# Design review: a nanobody against a MerR family regulator

The nanobody covered a mostly helical surface of a MerR family DNA-binding transcriptional regulator from the FCB group, where tyrosines lay among charged and aliphatic side chains. All structures and binding outcomes here were computed, and none was measured.

Target sequence: MPEFKINRVYYSISEVSKLTGVEPYVLRYWETEFEQLKPSKNKAGNRIYTNRDIKIIMMIKRLLRDEGYTIEGAKKVLRNYNPDEDPTDITIEDGKVKLSKISDPELRQDLIEIKKILELILSKL

Starting nanobody: QVQLQESGGGLVQPGGSLRLSCAASGSISSNNVMGWYRQTPGNQRELVATIIPGLPPNYADSLKGRFTISRENAENTVYLQMNSLKPEDTAIYYCKYTGEVTADSSVDYWGQGTQVTVSS

Here is the predicted structure of the unmutated complex.
Amino acid sequence: MPEFKINRVYYSISEVSKLTGVEPYVLRYWETEFEQLKPSKNKAGNRIYTNRDIKIIMMIKRLLRDEGYTIEGAKKVLRNYNPDEDPTDITIEDGKVKLSKISDPELRQDLIEIKKILELILSKL
Amino acid sequence: QVQLQESGGGLVQPGGSLRLSCAASGSISSNNVMGWYRQTPGNQRELVATIIPGLPPNYADSLKGRFTISRENAENTVYLQMNSLKPEDTAIYYCKYTGEVTADSSVDYWGQGTQVTVSS
């Protein structure tokens, strides 16, 4: 049997919760706070999430839980975030979403160093 | 069937402080959002602050730095510390509770409101 790549196009709120580790009521709350997170609803009124929505959810989770942003601060970051231009890959391992910003660690480290240099230059202006 | 008990309102001079509390009881969902809203005569209720266990609080932009919301999860009680009060803060302050019913739905409950008056 040839290898098939199965792409999941749509996710329920319960599937997203399992994959992201974010509880459904938190996902619904974030929907009210973050304008970029607007999942569609099916005919029964249940939310339908896309891979784009999962990238946004994982960004919110990172900002609030890992990087210590306030909700107001995270809103400002998300206004400039385009998930379609984000080089981060979303993979599913052990039934959970794993984020890989860049598959080449040396390139990722180089980009981080360039960012540091640019921020230092801006602080001296 | 959630009951909200608000307290801590009153009359205070400009620059003063008050601490509001709201205790939720009854059929409490473990997955809930609590917060404070306020209303002046002739206007809609406006957000003051909301809080979810384990997440940073959310505040209305105009109140940044003067008000602090906190929560005691074991008691399902939220507090609003209001400092540097101004006459513009005069309003009825309402506690709101939003509890999960299903993964896709919730129910809202409102307190009776507590009056806060800031005048000399």
């Amino acid at each position: 049997m040839p290898e098939f790549k199965i792409n999941r196009v749509y996710y329920s709120i319960s599937e997203v919760s399992k994959l992201t580790g974010v509880e459904p009521y938190v996902l619904r709350y974030w929907e009210t706070e973050f304008e970029q997170l607007k999942p569609s609803k099916n005919k029964a009124g249940n939310r339908i999430y896309t891979n784009r929505d999962i990238k946004i959810i994982m960004m919110i989770k990172r900002l609030l839980r890992d990087e210590g942003y306030t909700i107001e601060g995270a809103k400002k970051v998300l206004r400039n975030y385009n998930p379609d231009e984000d080089p981060t890959d979303i993979t599913i391992e052990d039934g959970k979403v794993k984020l890989s910003k860049i598959s080449d660690p040396e390139l990722r480290q180089d980009l981080i160093e360039i960012k540091k240099i640019l921020e230092l230059i801006l602080s001296k202006l | 069937q959630v009951q909200l008990q608000e307290s801590g309102g009153g009359l205070v001079q400009p620059g003063g402080s008050l601490r509001l509390s709201c205790a939720a009881s009854g059929s409490i969902s473990s997955n809930n959002v609590m917060g404070w809203y306020r209303q002046t005569p002739g206007n809609q209720r406006e957000l003051v602050a909301t809080i979810i266990p384990g997440l940073p609080p959310n505040y209305a932009d105009s109140l940044k730095g003067r008000f602090t919301i906190s929560r005691e999860n074991a008691e399902n009680t939220v507090y609003l510390q209001m400092n540097s009060l101004k006459p513009e803060d005069t309003a009825i302050y309402y506690c709101k509770y939003t509890g999960e019913v299903t993964a896709d739905s919730s129910v809202d409950y409102w307190g009776q409101g507590t009056q806060v008056t800031v005048s000399s």

Numbering runs sequentially along each chain and follows no antibody scheme. Each mutant carried one binder edit and was compared with the parent, the best design at that point.

## 1. P to W at position 56

In CDR2, the binder's P56 rested against target T70. The predicted call on tryptophan was worse binding, and the starting design remained the parent. The mutant could not be placed reliably; the indole may have been too large, or the loop may have needed proline's rigidity.

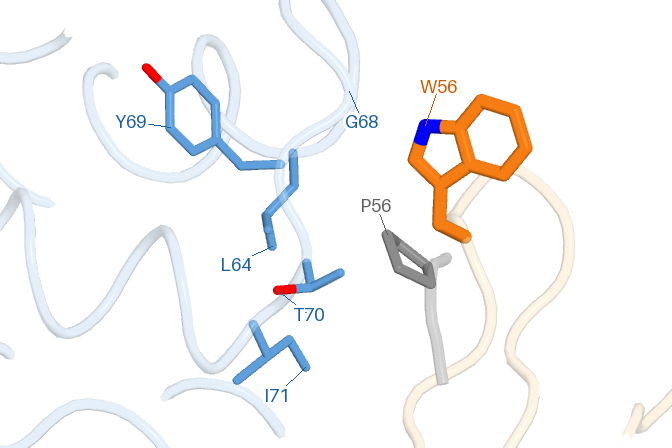
P to W at position 56, with the old side chain gray, the new one orange, and target L64, G68, Y69, T70 and I71 blue. Here and below, any dashes link polar atoms that lie close in one sampled model; only those that persist from model to model count as bonds in the text.

## 2. E to M at position 100

E100 in CDR3 lay against target Y25 and R28, hydrogen-bonding to the Y25 backbone and forming a salt bridge with R28. With methionine, predicted engagement waned sharply. No dependable binding geometry emerged, plausibly because methionine offered length without the carboxylate's charge or hydrogen bonding.

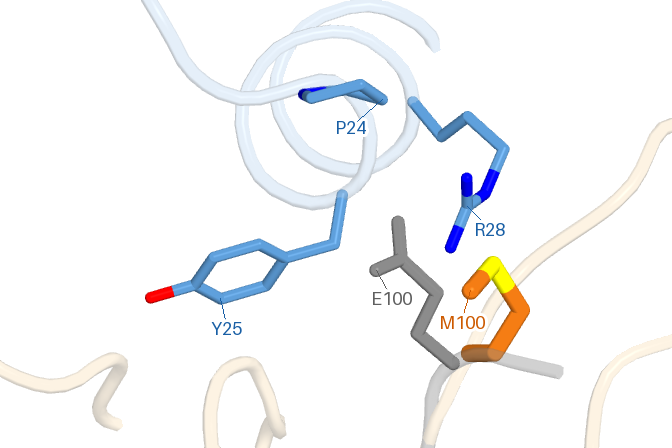
E to M at position 100, overlaid on the parent's pose beside target P24, Y25 and R28.

## 3. P to D at position 53

P53 in CDR2 only grazed target Y25. Benchmarked against the parent, the aspartate mutant ranked far lower for predicted binding, and its placement was uncertain. So slight a contact did not explain the loss, though proline may have held the loop in shape.

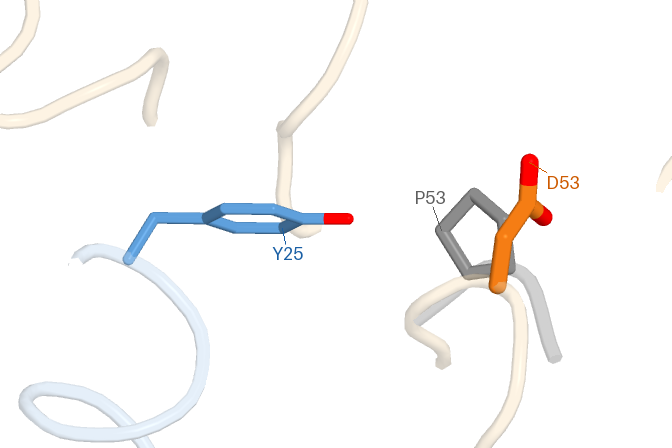
P to D at position 53, overlaid on the parent's pose beside target Y25.

## 4. S to D at position 105

The backbone of S105 in CDR3 hydrogen-bonded to target R28. Aspartate produced much looser predicted binding and no trustworthy arrangement of the complex. Despite the basic target residues nearby, a carboxylate here may have disturbed the turn that presented this backbone.

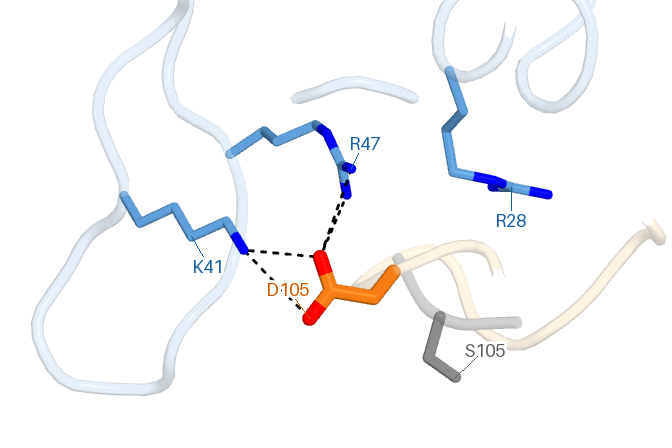
S to D at position 105, with target R28, K41 and R47.

## 5. E to I at position 100

Isoleucine replaced the CDR3 glutamate that bonded to target R28 and the Y25 backbone. The binder was now predicted to bind far less readily, with no settled orientation. As with methionine, losing the acid's polar interactions seemed the likely cause.

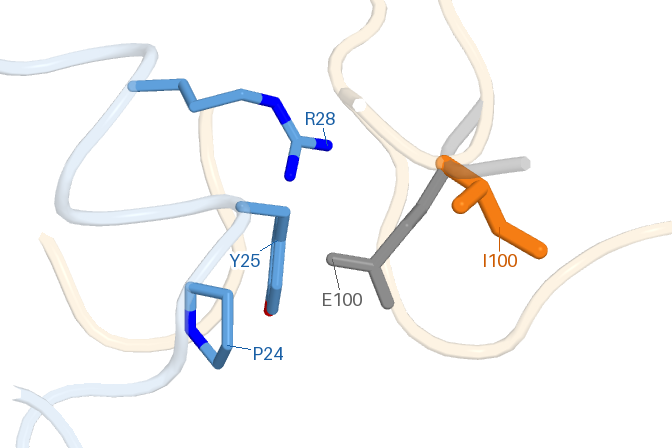
E to I at position 100, superimposed on the parent's pose with target P24, Y25 and R28.

## 6. P to E at position 53

Glutamate replaced the CDR2 proline that skimmed target Y25. The predicted outcome was a large loss of engagement, without a reliable complex. Both acids had fared alike regardless of reach, suggesting a need for proline's constraint or an intolerance of negative charge.

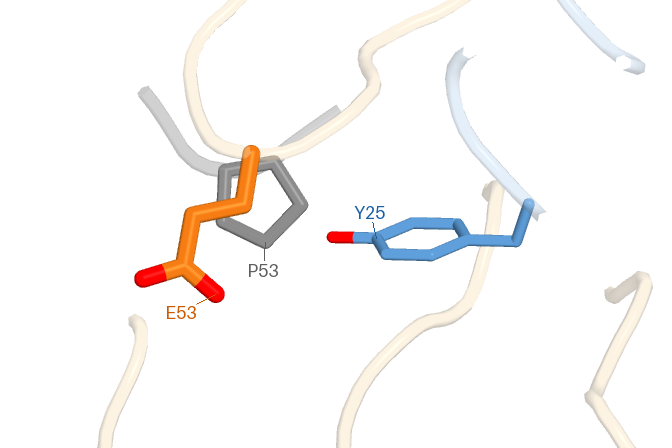
P to E at position 53, superimposed on the parent's pose with target Y25.

## 7. N to W at position 31

N31 in CDR1 sat against target Y25. For tryptophan, the computed call was far worse binding. The mutant's position on the target was unresolved, perhaps because the large ring could not fit where a small amide had.

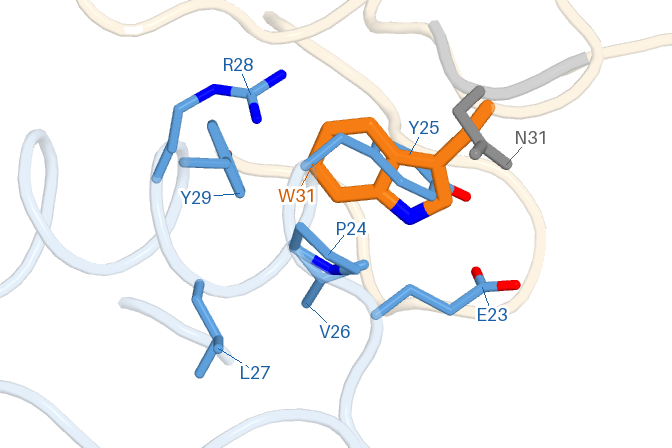
N to W at position 31, overlaid on the parent's pose beside target residues E23 through Y29.

## 8. N to W at position 58

N58 in CDR2 hydrogen-bonded to target E33 and touched I71. Modelled engagement by the tryptophan mutant fell steeply, leaving no convincing placement. The edit probably sacrificed a fitted polar contact and crowded its neighbors. The starting design was still the parent.

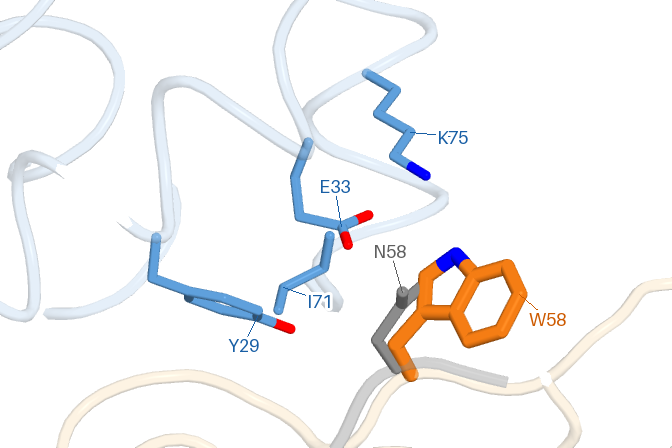
N to W at position 58, overlaid on the parent's pose with target Y29, E33, I71 and K75.

## 9. L to Y at position 55

L55 in CDR2 scarcely reached target V26, W30 and R65. Against the parent, the tyrosine mutant ranked far higher for predicted binding and became the new parent. Its ring nestled against target V26, W30, L64 and R65, apparently occupying a largely hydrophobic patch that leucine had underfilled. Elsewhere, binder S106 gained a hydrogen bond to target R28.

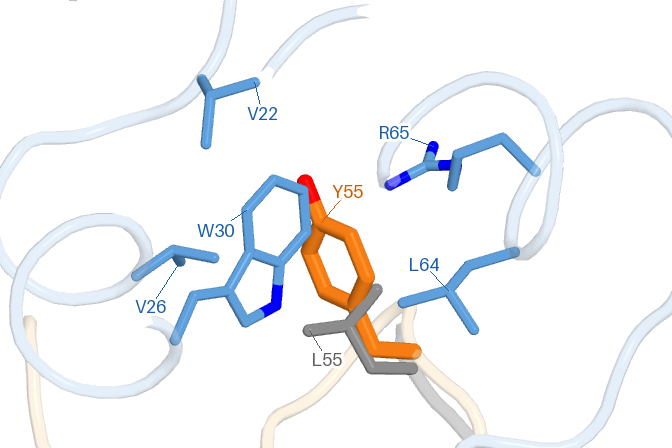
L to Y at position 55, with target V22, V26, W30, L64 and R65.

## 10. D to S at position 104

D104 in CDR3 touched target N46 and held R47 through a salt bridge and hydrogen bonds involving each residue's backbone. Serine gave much looser modelled binding and an uncertain complex. A short, neutral hydroxyl presumably could not replace the carboxylate's hold on this target strand.

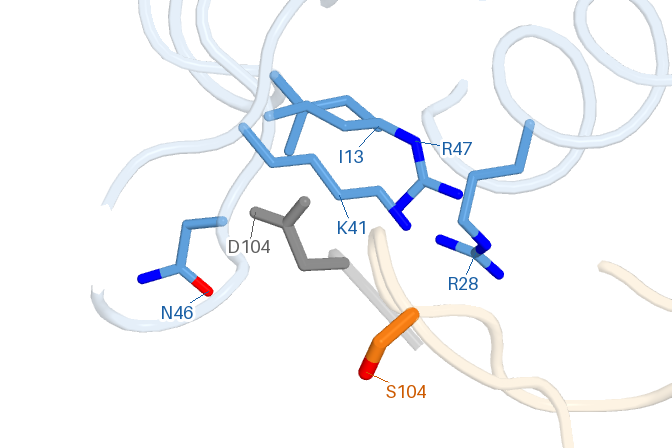
D to S at position 104, overlaid on the parent's pose with target I13, R28, K41, N46 and R47.

## 11. S to D at position 106

S106 in CDR3 hydrogen-bonded to target R28. With aspartate, the binder was expected to bind more readily, and the edit was carried forward. D106 lay against R28 and formed a salt bridge, so charge pairing likely improved on the neutral hydrogen bond.

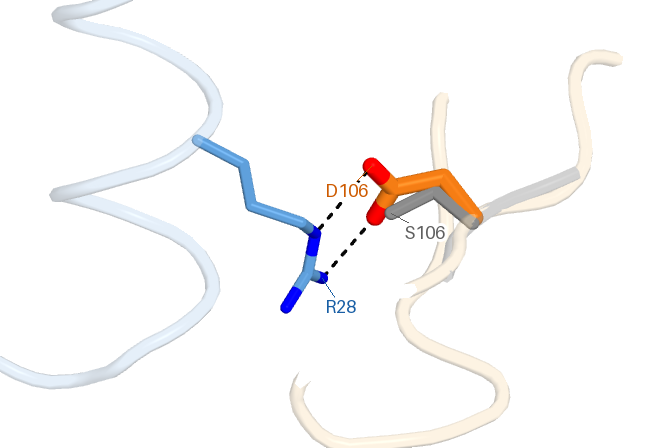
S to D at position 106, with target R28.

## 12. D to G at position 106

Glycine removed the binder side chain newly paired with target R28. The result was a loss of predicted engagement. G106 hardly met R28, making the missing salt bridge a likely cause, although distant contacts also shifted. Binder V33 and P53 replaced I52 against target Y25, binder P56 left target L64, and binder N58 lost its hydrogen bond to target E33.

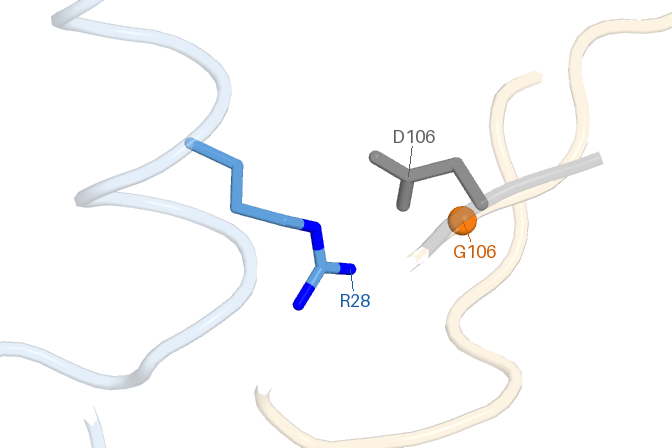
D to G at position 106, with target R28.

## 13. D to Y at position 106

Tyrosine replaced the same CDR3 aspartate, the salt-bridge partner of target R28. The predicted call was far worse binding, and no credible pose was found. Taken with serine and glycine, this suggested that the position favored negative charge, with aromatic bulk a possible further burden.

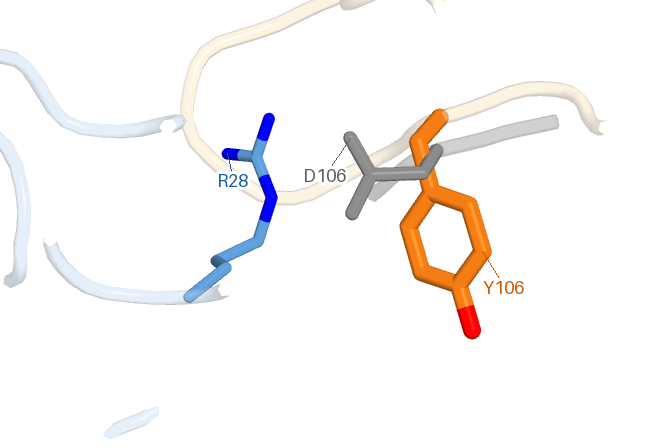
D to Y at position 106, with target R28.

## 14. G to L at position 54

G54 in CDR2 made only glancing contact with target R65. Predicted engagement persisted about unchanged with leucine, and the parent was retained. L54 was similarly peripheral, so the added side chain apparently found little to cover.

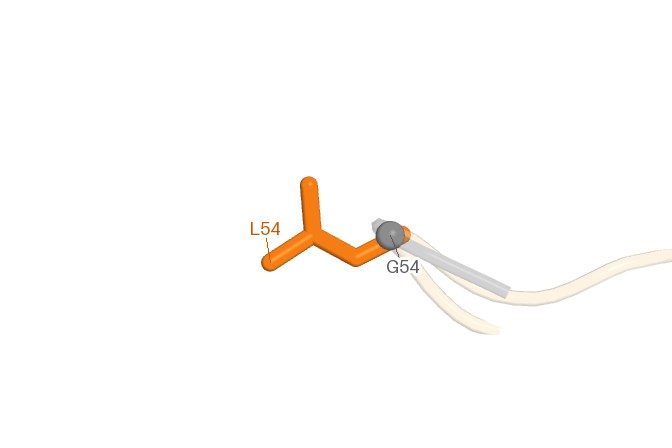
G to L at position 54, with no target residue near enough to be drawn.

## 15. A to D at position 103

A103 in CDR3 touched target P24, and its backbone hydrogen-bonded to R28. The aspartate mutant ranked about level with the parent for predicted binding and was not kept. It preserved those contacts and added a hydrogen bond to target S14, whose benefit may have been offset by the cost of desolvating the acid.

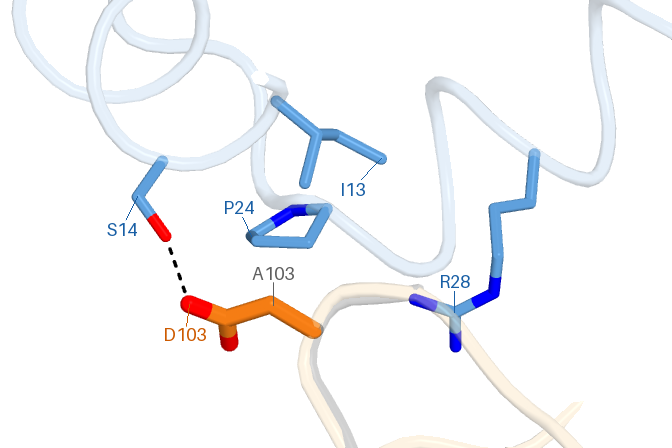
A to D at position 103, with target I13, S14, P24 and R28.

## 16. Y to W at position 55

In this parent, Y55 in CDR2 contacted target V26, W30, L64 and R65, and also hydrogen-bonded to R65. Tryptophan produced tighter predicted binding, and this mutant became the parent. W55 lost that hydrogen bond but kept the packing and extended it to target V22 and K61, while binder N58 gained a hydrogen bond to target Y29. The progression from leucine through tyrosine suggested that broader coverage of this patch mattered most.

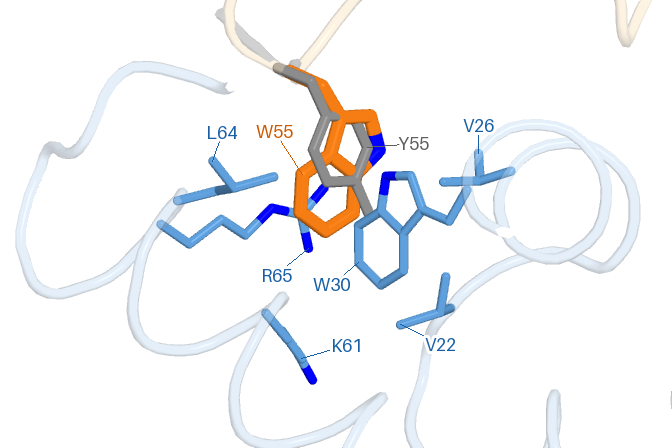
Y to W at position 55, with target V22, V26, W30, K61, L64 and R65.

## 17. V to I at position 33

V33 in CDR1 leaned on target Y29. With isoleucine, the binder was predicted to bind much as before, and the parent stood. I33 also reached target Y25, but that ring already had binder partners and perhaps had little more to offer.

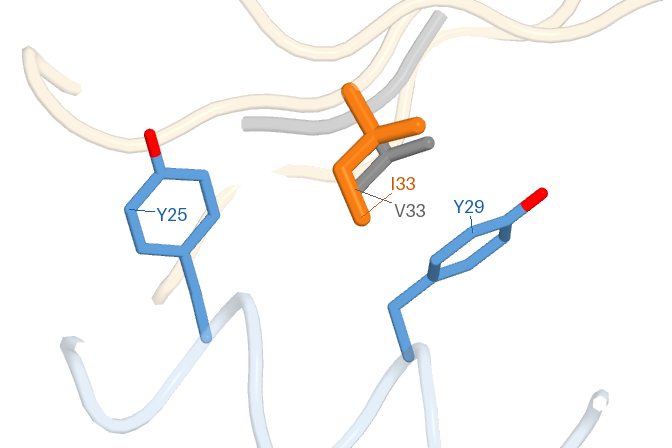
V to I at position 33, with target Y25 and Y29.

## 18. I to T at position 28

The binder's I28, in CDR1, had no consistent contact with the target. Threonine brought essentially no change in predicted engagement and was not adopted. It too stayed off the interface, which probably explained the tolerance.

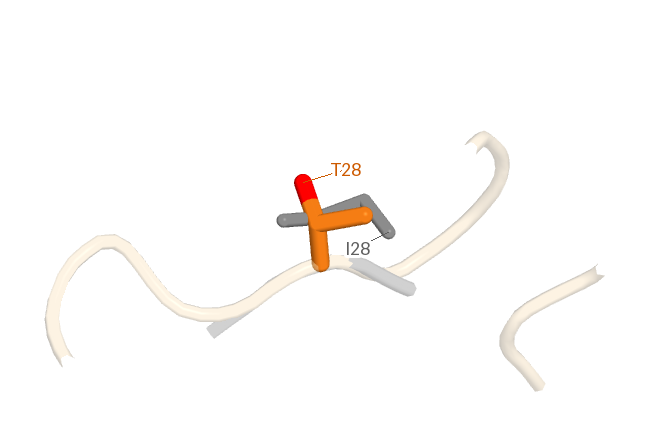
I to T at position 28, with no target residue close enough to show.

## What the predictions favored

The best design combined L to W at position 55 with S to D at position 106. It ranked far above the start for predicted binding, with a confidently modelled interface.

Final nanobody: QVQLQESGGGLVQPGGSLRLSCAASGSISSNNVMGWYRQTPGNQRELVATIIPGWPPNYADSLKGRFTISRENAENTVYLQMNSLKPEDTAIYYCKYTGEVTADSDVDYWGQGTQVTVSS

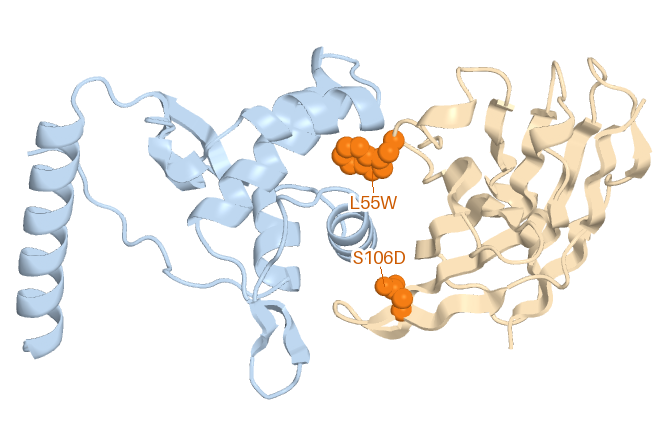
The whole final complex, with the target pale blue, the binder pale orange, and side chains differing from the start as orange spheres.

The predictions favored a large aromatic at binder position 55, facing the helical patch around target V26, W30 and L64. They also favored precisely placed CDR3 acids: E100 and D106 for target R28, and D104 for target R47. Extra negative charge was not useful in itself, since aspartate made little difference at binder position 103 and was strongly disfavored at 105.

Around target Y25, Y29 and E33, the modelled interface used modest binder side chains: polar N31, T50 and N58, and aliphatic V33 and I52, although T50 and I52 were never varied. The predictions argued against tryptophan at binder positions 31, 56 and 58, acids in place of P53, and neutral replacements for the arginine-paired acids. They favored adding bulk where the target had an underfilled patch, and charge where it could reach an oppositely charged partner.